# Nanobody design against the tail assembly chaperone of Microbacterium sp. ZXX196

Target sequence: MAETAKKRPQDHKPKAPEKVEITIGDRTVPGKKVVVDGIEVRVPDEALDDFELLDDIRGFQDAQDASRLPSLVRRLVGAEWKTVMDGLRDKETGRVGVERASTFVMDLFEALAPNS

Starting nanobody, numbered sequentially: QVQLVESGGGVVQAGGSLRLSCAASGSIGGLNKMAWYRQAPGNVRRLVAAIYSIGGGTNYEDSVRGRFTISRDNAENTVSLQMNSLKPEDTAIYYCNVKQFGLSLREIYNSWGQGTQVTVSS

A model of the two together, with the target as the first chain:
């Protein structure tokens, strides 16, 4: 009987992200589909090749500047912005908390780069 | 990459408490996530709790919410898991995990401890 599992740790959380096709206007582009914080998110591969995204990431990463997060998320999720905001929204207060948005972004990048 | 050393595991009666601790060697700067995972015999390793470097955010598996508390001490480079109201189903090997987010968030550096056994007897 062949053993398919090794002694390496297995993370129960995300597997390698599912490859999908994403329609943007008249174009169909490759992308990834992940579930983060219970929200299904589709990110075009081309969204990660974005010089202005790198600037937002640097501000968030180096200065811990959460004011970069709205732009960062818009660049990554595009037309799904409203769906993502609604999924993050606190039902009691009606607001999207900065802490929750910050952890969502970290988990989103982790899910998109599934290296162990 | 950092090296992680867990402590605090053992045998305890149902309803009891344990506190796991994990010390990291070296600096853990930048964006990072510290976590505890557990693996019961015959099962995959599952996330128990995570604590984020930014905002103090935490995340818990549903079955431990309200019973377990994850905390971190950045000055001591430690992450701890206070486990209260323990149940036999909490029996598992508990692993410390640190994920360090690299440049442009394109690289994730994963570090794992060797694990510490927690056994909860009825």
């Amino acid at each position: 009987m062949a053993e398919t599992a090794k002694k390496r740790p297995q993370d129960h959380k995300p597997k390698a992200p599912e490859k999908v096709e994403i329609t943007i206007g008249d174009r169909t582009v490759p992308g990834k589909k992940v579930v983060v914080d219970g929200i299904e998110v589709r990110v075009p591969d081309e969204a990660l090749d974005d010089f202005e995204l790198l600037d937002d990431i640097r501000g968030f990463q180096d200065a811990q500047d959460a004011s970069r997060l709205p732009s960062l998320v818009r660049r990554l999720v595009g037309a799904e912005w409203k769906t993502v905001m609604d999924g993050l929204r606190d039902k009691e207060t009606g607001r999207v908390g900065v802490e929750r948005a910050s952890t969502f972004v970290m988990d989103l990048f982790e899910a998109l780069a599934p290296n162990s | 990459q950092v090296q992680l050393v867990e402590s605090g595991g053992g045998v305890v009666q149902a309803g009891g408490s344990l506190r796991l601790s994990c010390a990291a060697s070296g600096s853990i700067g930048g964006l990072n996530k510290m976590a505890w995972y557990r693996q019961a015999p015959g099962n995959v390793r599952r996330l128990v709790a995570a604590i984020y470097s930014i905002g103090g955010g935490t995340n818990y598996e549903d079955s431990v919410r309200g019973r377990f508390t994850i905390s971190r001490d950045n000055a001591e480079n430690t992450v701890s898991l206070q486990m209260n109201s323990l149940k036999p189903e909490d029996t598992a090997i508990y692993y410390c995990n640190v994920k360090q987010f690299g440049l442009s968030l394109r690289e994730i550096y994963n570090s794992w401890g060797q694990g510490t056994q927690v056994t909860v007897s009825s």

All structures and effects described here come from computational prediction, not from experiment.

## CDR2 and CDR3 around target Gln61 and Phe109

Design 1 introduced Ile54→Phe, Gly102→Gln and Ser104→His into the nanobody, and the predicted effect was positive. In CDR2, position 54 traded target Phe60 and Gln64 for Ala66 and Ser102. In CDR3, backbone hydrogen bonds from positions 101, 102 and 104 to target Gln61 gave way to a bond from His104. As the pose shifted, binder Leu103 met target Phe109, while binder Leu105 left target Ile57 and Gln61. No mutation can be credited alone; all three were carried forward as the current lead.

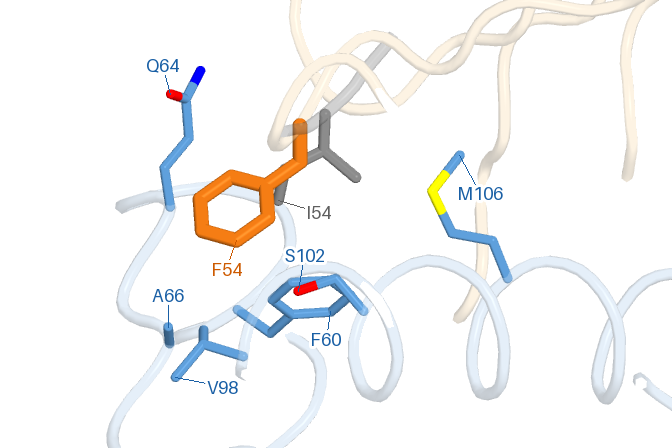
Ile54→Phe near target Phe60, Gln64, Ala66 and Ser102, with the old side chain gray, the new one orange and target residues blue. The close-ups each come from a single predicted structure, whose polar contacts are dashed; a bond that most other predictions lack is treated as absent in the text.

Design 2 combined Lys33→Arg, Gly55→His and Arg106→Tyr, with a neutral predicted effect. Position 33 in CDR1 lost its salt bridges to target Asp107 and Glu110. His55 reached target Val98 and Glu99, while Tyr106 lay against target Leu48, Ile57 and Phe109 and hydrogen-bonded to the Leu48 backbone. Added packing may have offset the lost charge pairs. The current lead stood.

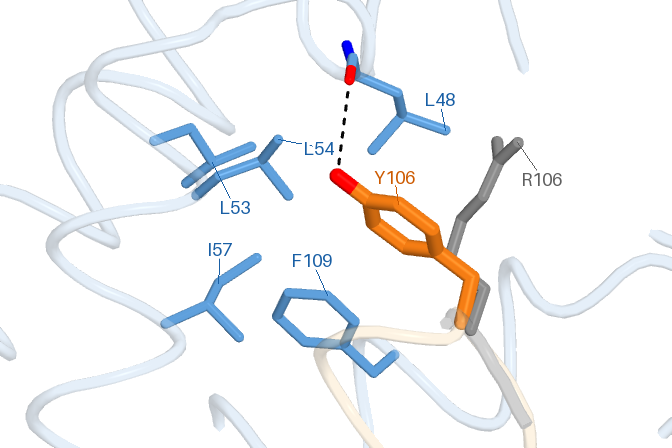
Arg106→Tyr near target Leu48, Ile57 and Phe109.

Asn32→Phe in CDR1 and Ile108→His in CDR3 made up design 3, whose predicted effect was negligible. Position 32 still only grazed target Met106, and His108 rested against target Glu110 as isoleucine had. Neither ring found a new partner, and neither was kept.

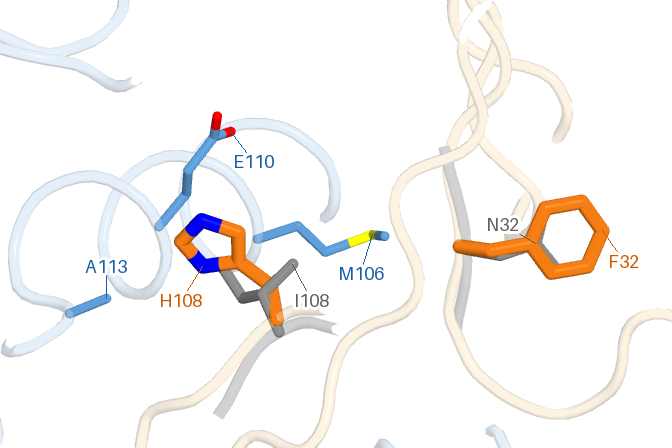
Ile108→His and Asn32→Phe near target Met106, Glu110 and Ala113.

For design 4, Phe101→Ser and Leu103→Phe, the predicted effect was negative. The small serine gave up the ring's packing against target Met106 and Glu110. Phe103 kept the contact with target Phe109 and the backbone bond to Gln61, but exchanged Phe60 for Ile57. Uncovering the hydrophobic methionine is one plausible cost. Both mutations were dropped.

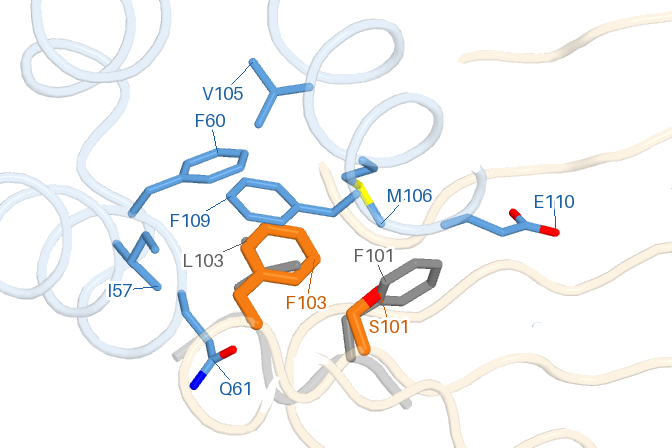
Leu103→Phe and Phe101→Ser near target Ile57, Phe60, Met106 and Phe109.

Design 5 paired Leu103→Tyr with His104→Asp and had a negative predicted effect. Tyr103 lost leucine's hold on target Phe60 and Phe109, and both positions lost their hydrogen bonds to target Gln61. Binder Leu105 moved onto target Ile57 and Phe109, apparently without making up the difference. The current lead was retained.

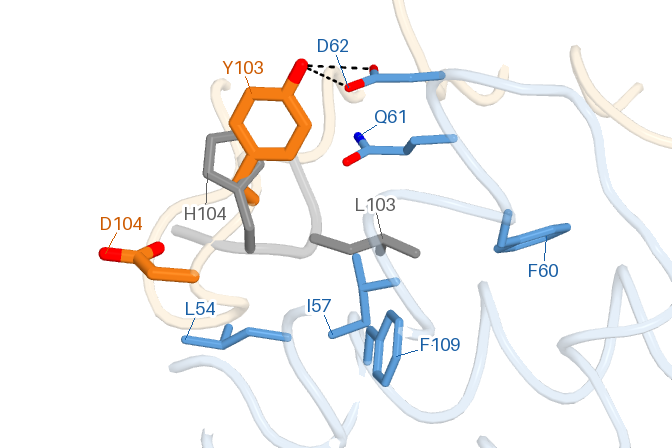
Leu103→Tyr and His104→Asp near target Phe60, Gln61 and Phe109.

## CDR2 and the helix carrying target Asp107

Design 6 carried Asn59→Lys and Glu107→Gln, and its predicted effect was positive. Binder position 59, previously without a stable partner, formed a salt bridge with target Asp107, and binder Phe54 gained contact with target Gln64. Binder position 107 stayed off the target. Both mutations raised the nanobody's net charge, which probably suits this acidic helix. This became the current lead.

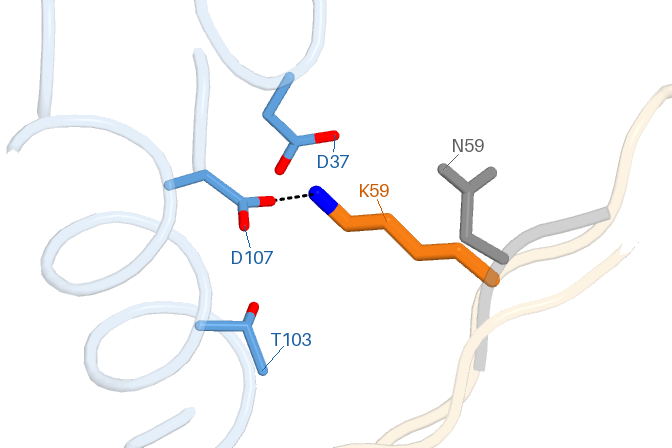
Asn59→Lys near target Asp37, Thr103 and Asp107.

Tyr52→Phe, Gly56→Arg and Asn110→Tyr gave design 7 a negative predicted effect. Phe52 still lay against target Thr103, Met106 and Asp107 but, lacking the hydroxyl, could not hydrogen-bond to Asp107. Arg56 only brushed target Glu99, and Tyr110 made only glancing contacts. The lost bond is the likeliest cause, though it was not tested alone. None was kept.

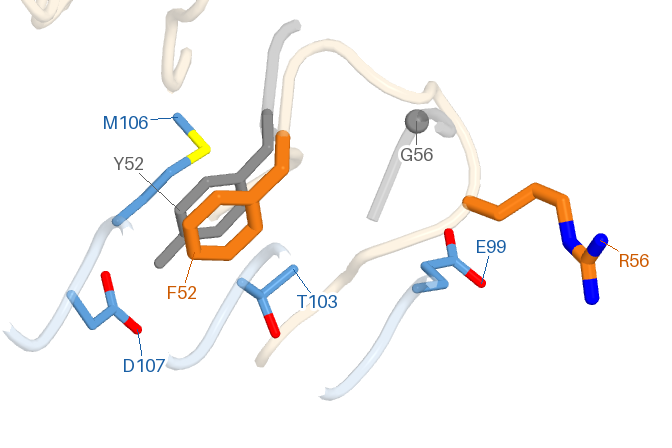
Tyr52→Phe and Gly56→Arg near target Glu99, Thr103, Met106 and Asp107.

In design 8, Tyr52→His, Phe54→Leu and Gly55→Gln had a strongly negative predicted effect. His52 preserved the hydrogen bond to target Asp107 but no longer packed against it. Leu54 retained target Gln64 while losing Phe60, Ala66 and Ser102, and Gln55 remained peripheral. The smaller side chains at 52 and 54 probably covered this surface too thinly. The current lead stayed in place.

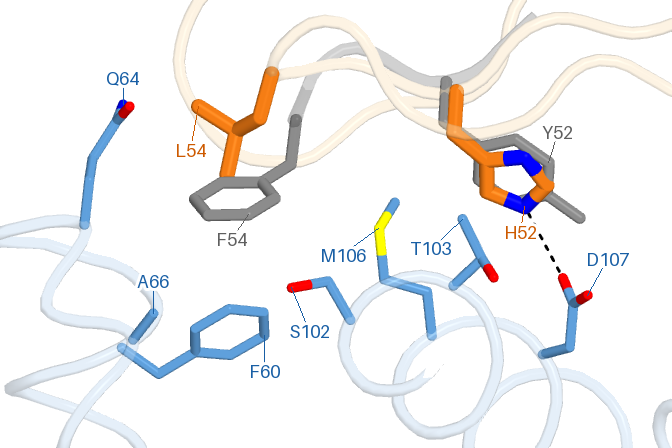
Tyr52→His and Phe54→Leu near target Phe60, Gln64, Met106 and Asp107.

## The loops around target Phe60, Met106 and Phe109

Design 9 tried Leu103→Arg and Asn110→Gln; the predicted effect was negative. Arg103 left target Phe60 and Phe109 for Leu54, Ile57 and Arg58, with a hydrogen bond to Gln61 and a salt bridge to Asp62. Binder Phe101 lost target Met106, binder His104 lost its bond to target Gln61, and binder Gln110 stayed marginal. The new polar contacts seemingly could not replace the old packing, and the pair was discarded.

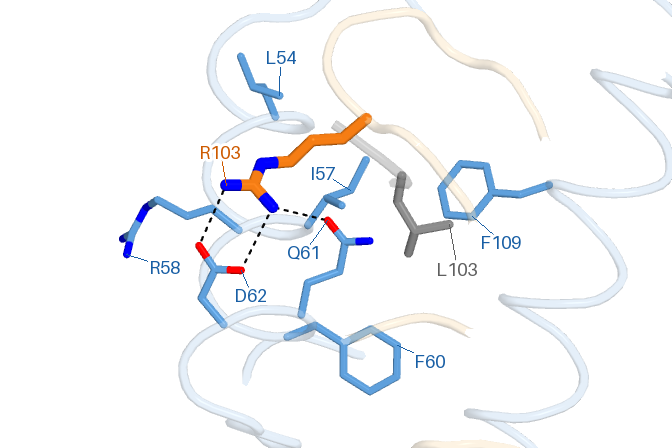
Leu103→Arg near target Arg58, Phe60, Asp62 and Phe109.

With Leu31→Tyr and Gly56→Ile, design 10 showed a strongly negative predicted effect. Tyr31 touched the same target residues as leucine: Phe60, Gln61 and Met106. Ile56 gained a backbone hydrogen bond to target Glu99, and binder Phe54 lost target Ala66. These modest changes do not explain so large an effect. Neither mutation was adopted.

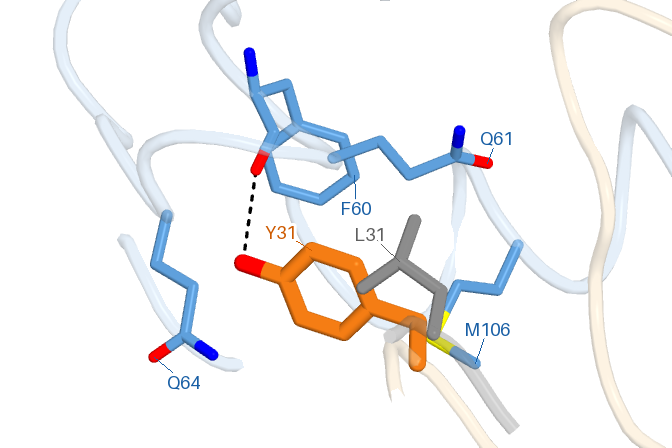
Leu31→Tyr near target Phe60, Gln61 and Met106.

Design 11 joined Asn32→Leu to Leu103→Tyr, and the predicted effect was strongly negative. Leu32 settled against target Met106, but Tyr103 abandoned target Phe60, Gln61 and Phe109 and hydrogen-bonded to the backbone of Leu48 and Asp50. In the shifted pose, binder Leu31 lost its packing too. As in design 5, tyrosine did not occupy the Leu103 site, perhaps being too long or too polar. The current lead was unchanged.

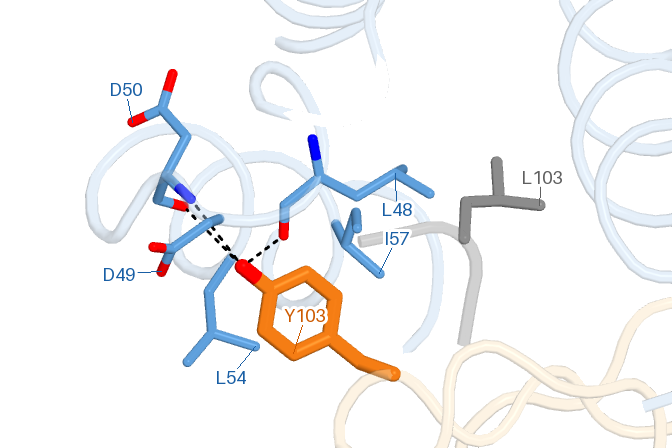
Leu103→Tyr near target Leu48, Asp50 and Leu54, with the old binder laid onto the new pose.

Ser53→Asn and Arg106→Ile, in design 12, had essentially no predicted effect. Position 53 remained at the fringe of target Met106, while position 106 swapped target Leu48 for Phe109 and Leu112. One hydrophobic contact apparently substituted for another, and the mutations were not carried forward.

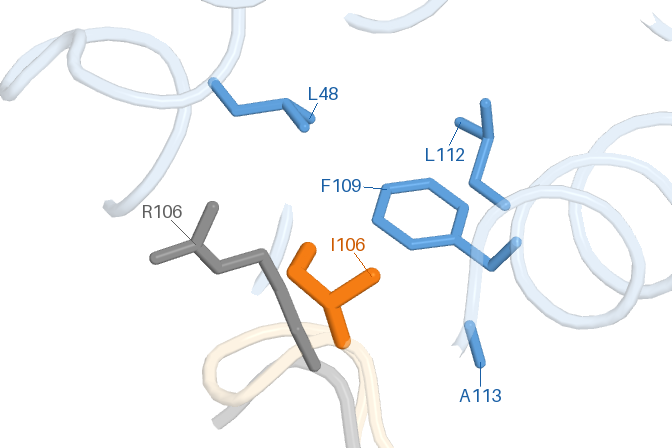
Arg106→Ile near target Leu48, Phe109 and Leu112.

## The surface around target Gln64 and Ser102

Design 13 introduced Phe54→Tyr and Gly56→Tyr, with a positive predicted effect. Tyr54 narrowed its contacts to target Gln64 and gained a hydrogen bond there. Where glycine had only skimmed target Glu99, Tyr56 covered target Phe60, Ser102 and Met106. The two rings appear to have divided the surface between them, with position 56 taking over some of what 54 released. This became the current lead.

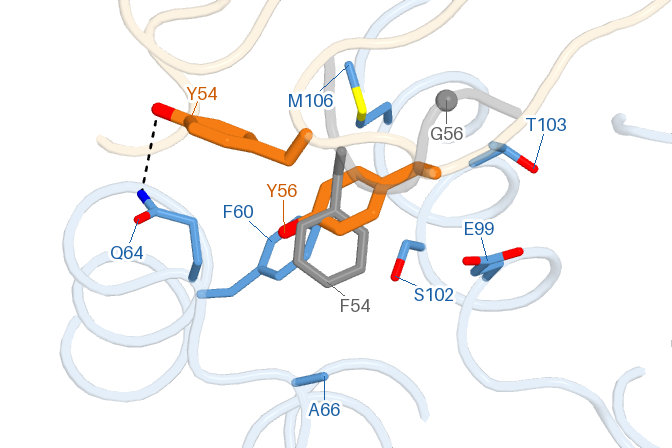
Phe54→Tyr and Gly56→Tyr near target Phe60, Gln64, Ser102 and Met106.

For Tyr56→Phe and Leu103→Gly in design 14, the predicted effect was strongly negative. Phe56 lost target Phe60, Ser102 and Met106, and Gly103 had no side chain to offer target Phe60 and Phe109. Binder Tyr54 and His104 also lost their hydrogen bonds to target Gln64 and Gln61, respectively. Both loops seem to have loosened, so neither mutation can take sole blame. Both were dropped.

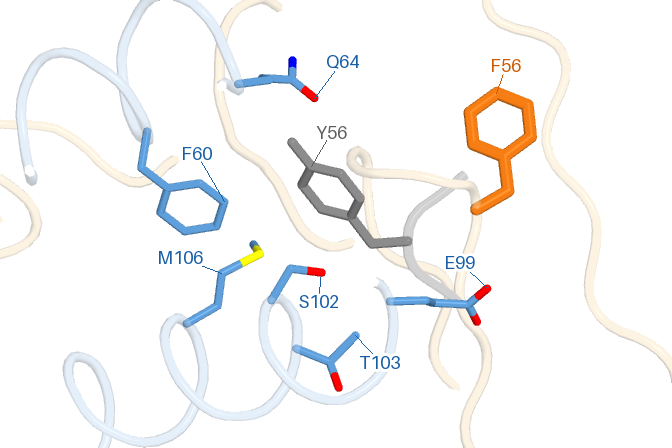
Tyr56→Phe near target Phe60, Glu99, Ser102 and Met106.

Design 15, with Leu31→Ile and Tyr54→Phe, had a negative predicted effect. Ile31 kept target Gln61 and Met106 but lost Phe60, perhaps because isoleucine branches closer to the backbone. Phe54 still touched target Gln64 but could not hydrogen-bond to it. Either loss may have mattered, and the current lead was kept.

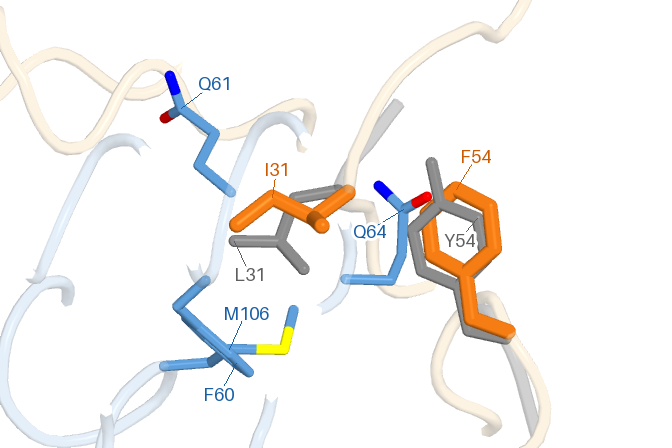
Leu31→Ile and Tyr54→Phe near target Phe60, Gln61, Gln64 and Met106.

## The lysines facing target Asp107 and Glu110

Design 16 combined Lys33→Asn, Lys59→Thr and Lys99→Gln, and the predicted effect was strongly negative. In the current lead, Lys33 had paired with target Asp107 and Glu110, Lys59 with Asp107, and Lys99 with Glu110. The variant could not be placed reliably on the target, so its contacts are unknown. Neutral side chains cannot form salt bridges, which suggests that the charges mattered as a group. The mutations were set aside.

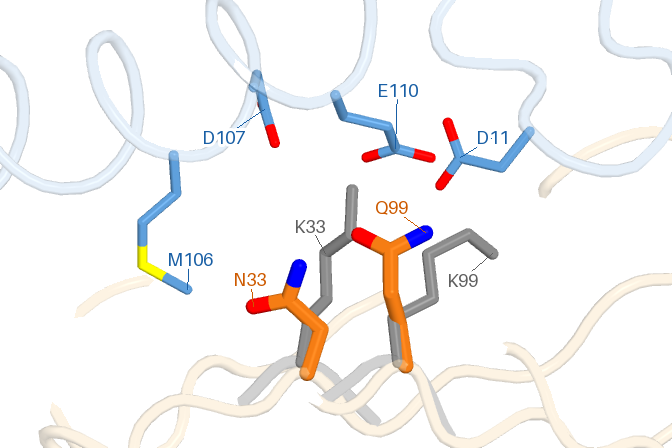
Lys99→Gln and Lys33→Asn near target Asp107 and Glu110, with the variant laid onto the earlier design's pose.

## The whole interface

Design 13 was the best overall, with a strongly positive predicted effect relative to the start and a confidently modelled interface. It carried Ile54→Tyr (by way of Phe), Gly56→Tyr, Asn59→Lys, Gly102→Gln, Ser104→His and Glu107→Gln.

Final sequence: QVQLVESGGGVVQAGGSLRLSCAASGSIGGLNKMAWYRQAPGNVRRLVAAIYSYGYGTKYEDSVRGRFTISRDNAENTVSLQMNSLKPEDTAIYYCNVKQFQLHLRQIYNSWGQGTQVTVSS

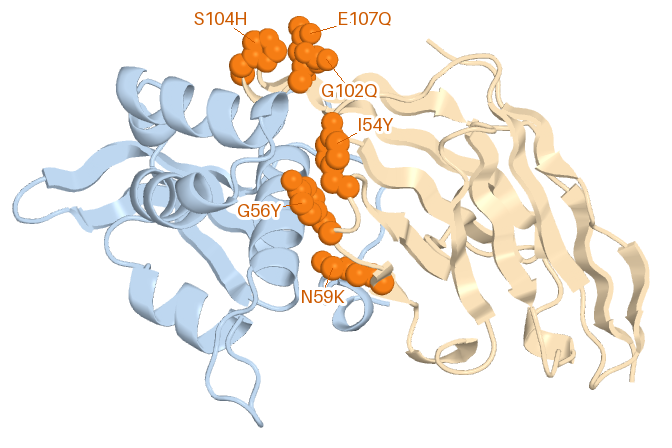
The final complex, with the target pale blue, the binder pale orange and side chains that differ from the start as orange spheres.

The predictions favor a binder that covers the target's hydrophobic Phe60, Met106 and Phe109, using leucines at 31 and 103, tyrosine at 56 and phenylalanine at 101. Beside that patch, they favor lysines at 33, 59 and 99 facing target Asp107 and Glu110. Hydrogen bonds complete the site: binder Tyr52 to target Asp107, Tyr54 to target Gln64, and His104 to target Arg58 and Gln61. Binder positions 53, 106 and 108 appeared more tolerant.

Because mutations always came in groups, advice on single positions is an inference. The predictions argue against neutralizing the lysines together, removing the CDR2 tyrosine hydroxyls, shrinking the aromatic side chains, or replacing Leu31 or Leu103, even when the replacement gains a hydrogen bond or salt bridge elsewhere.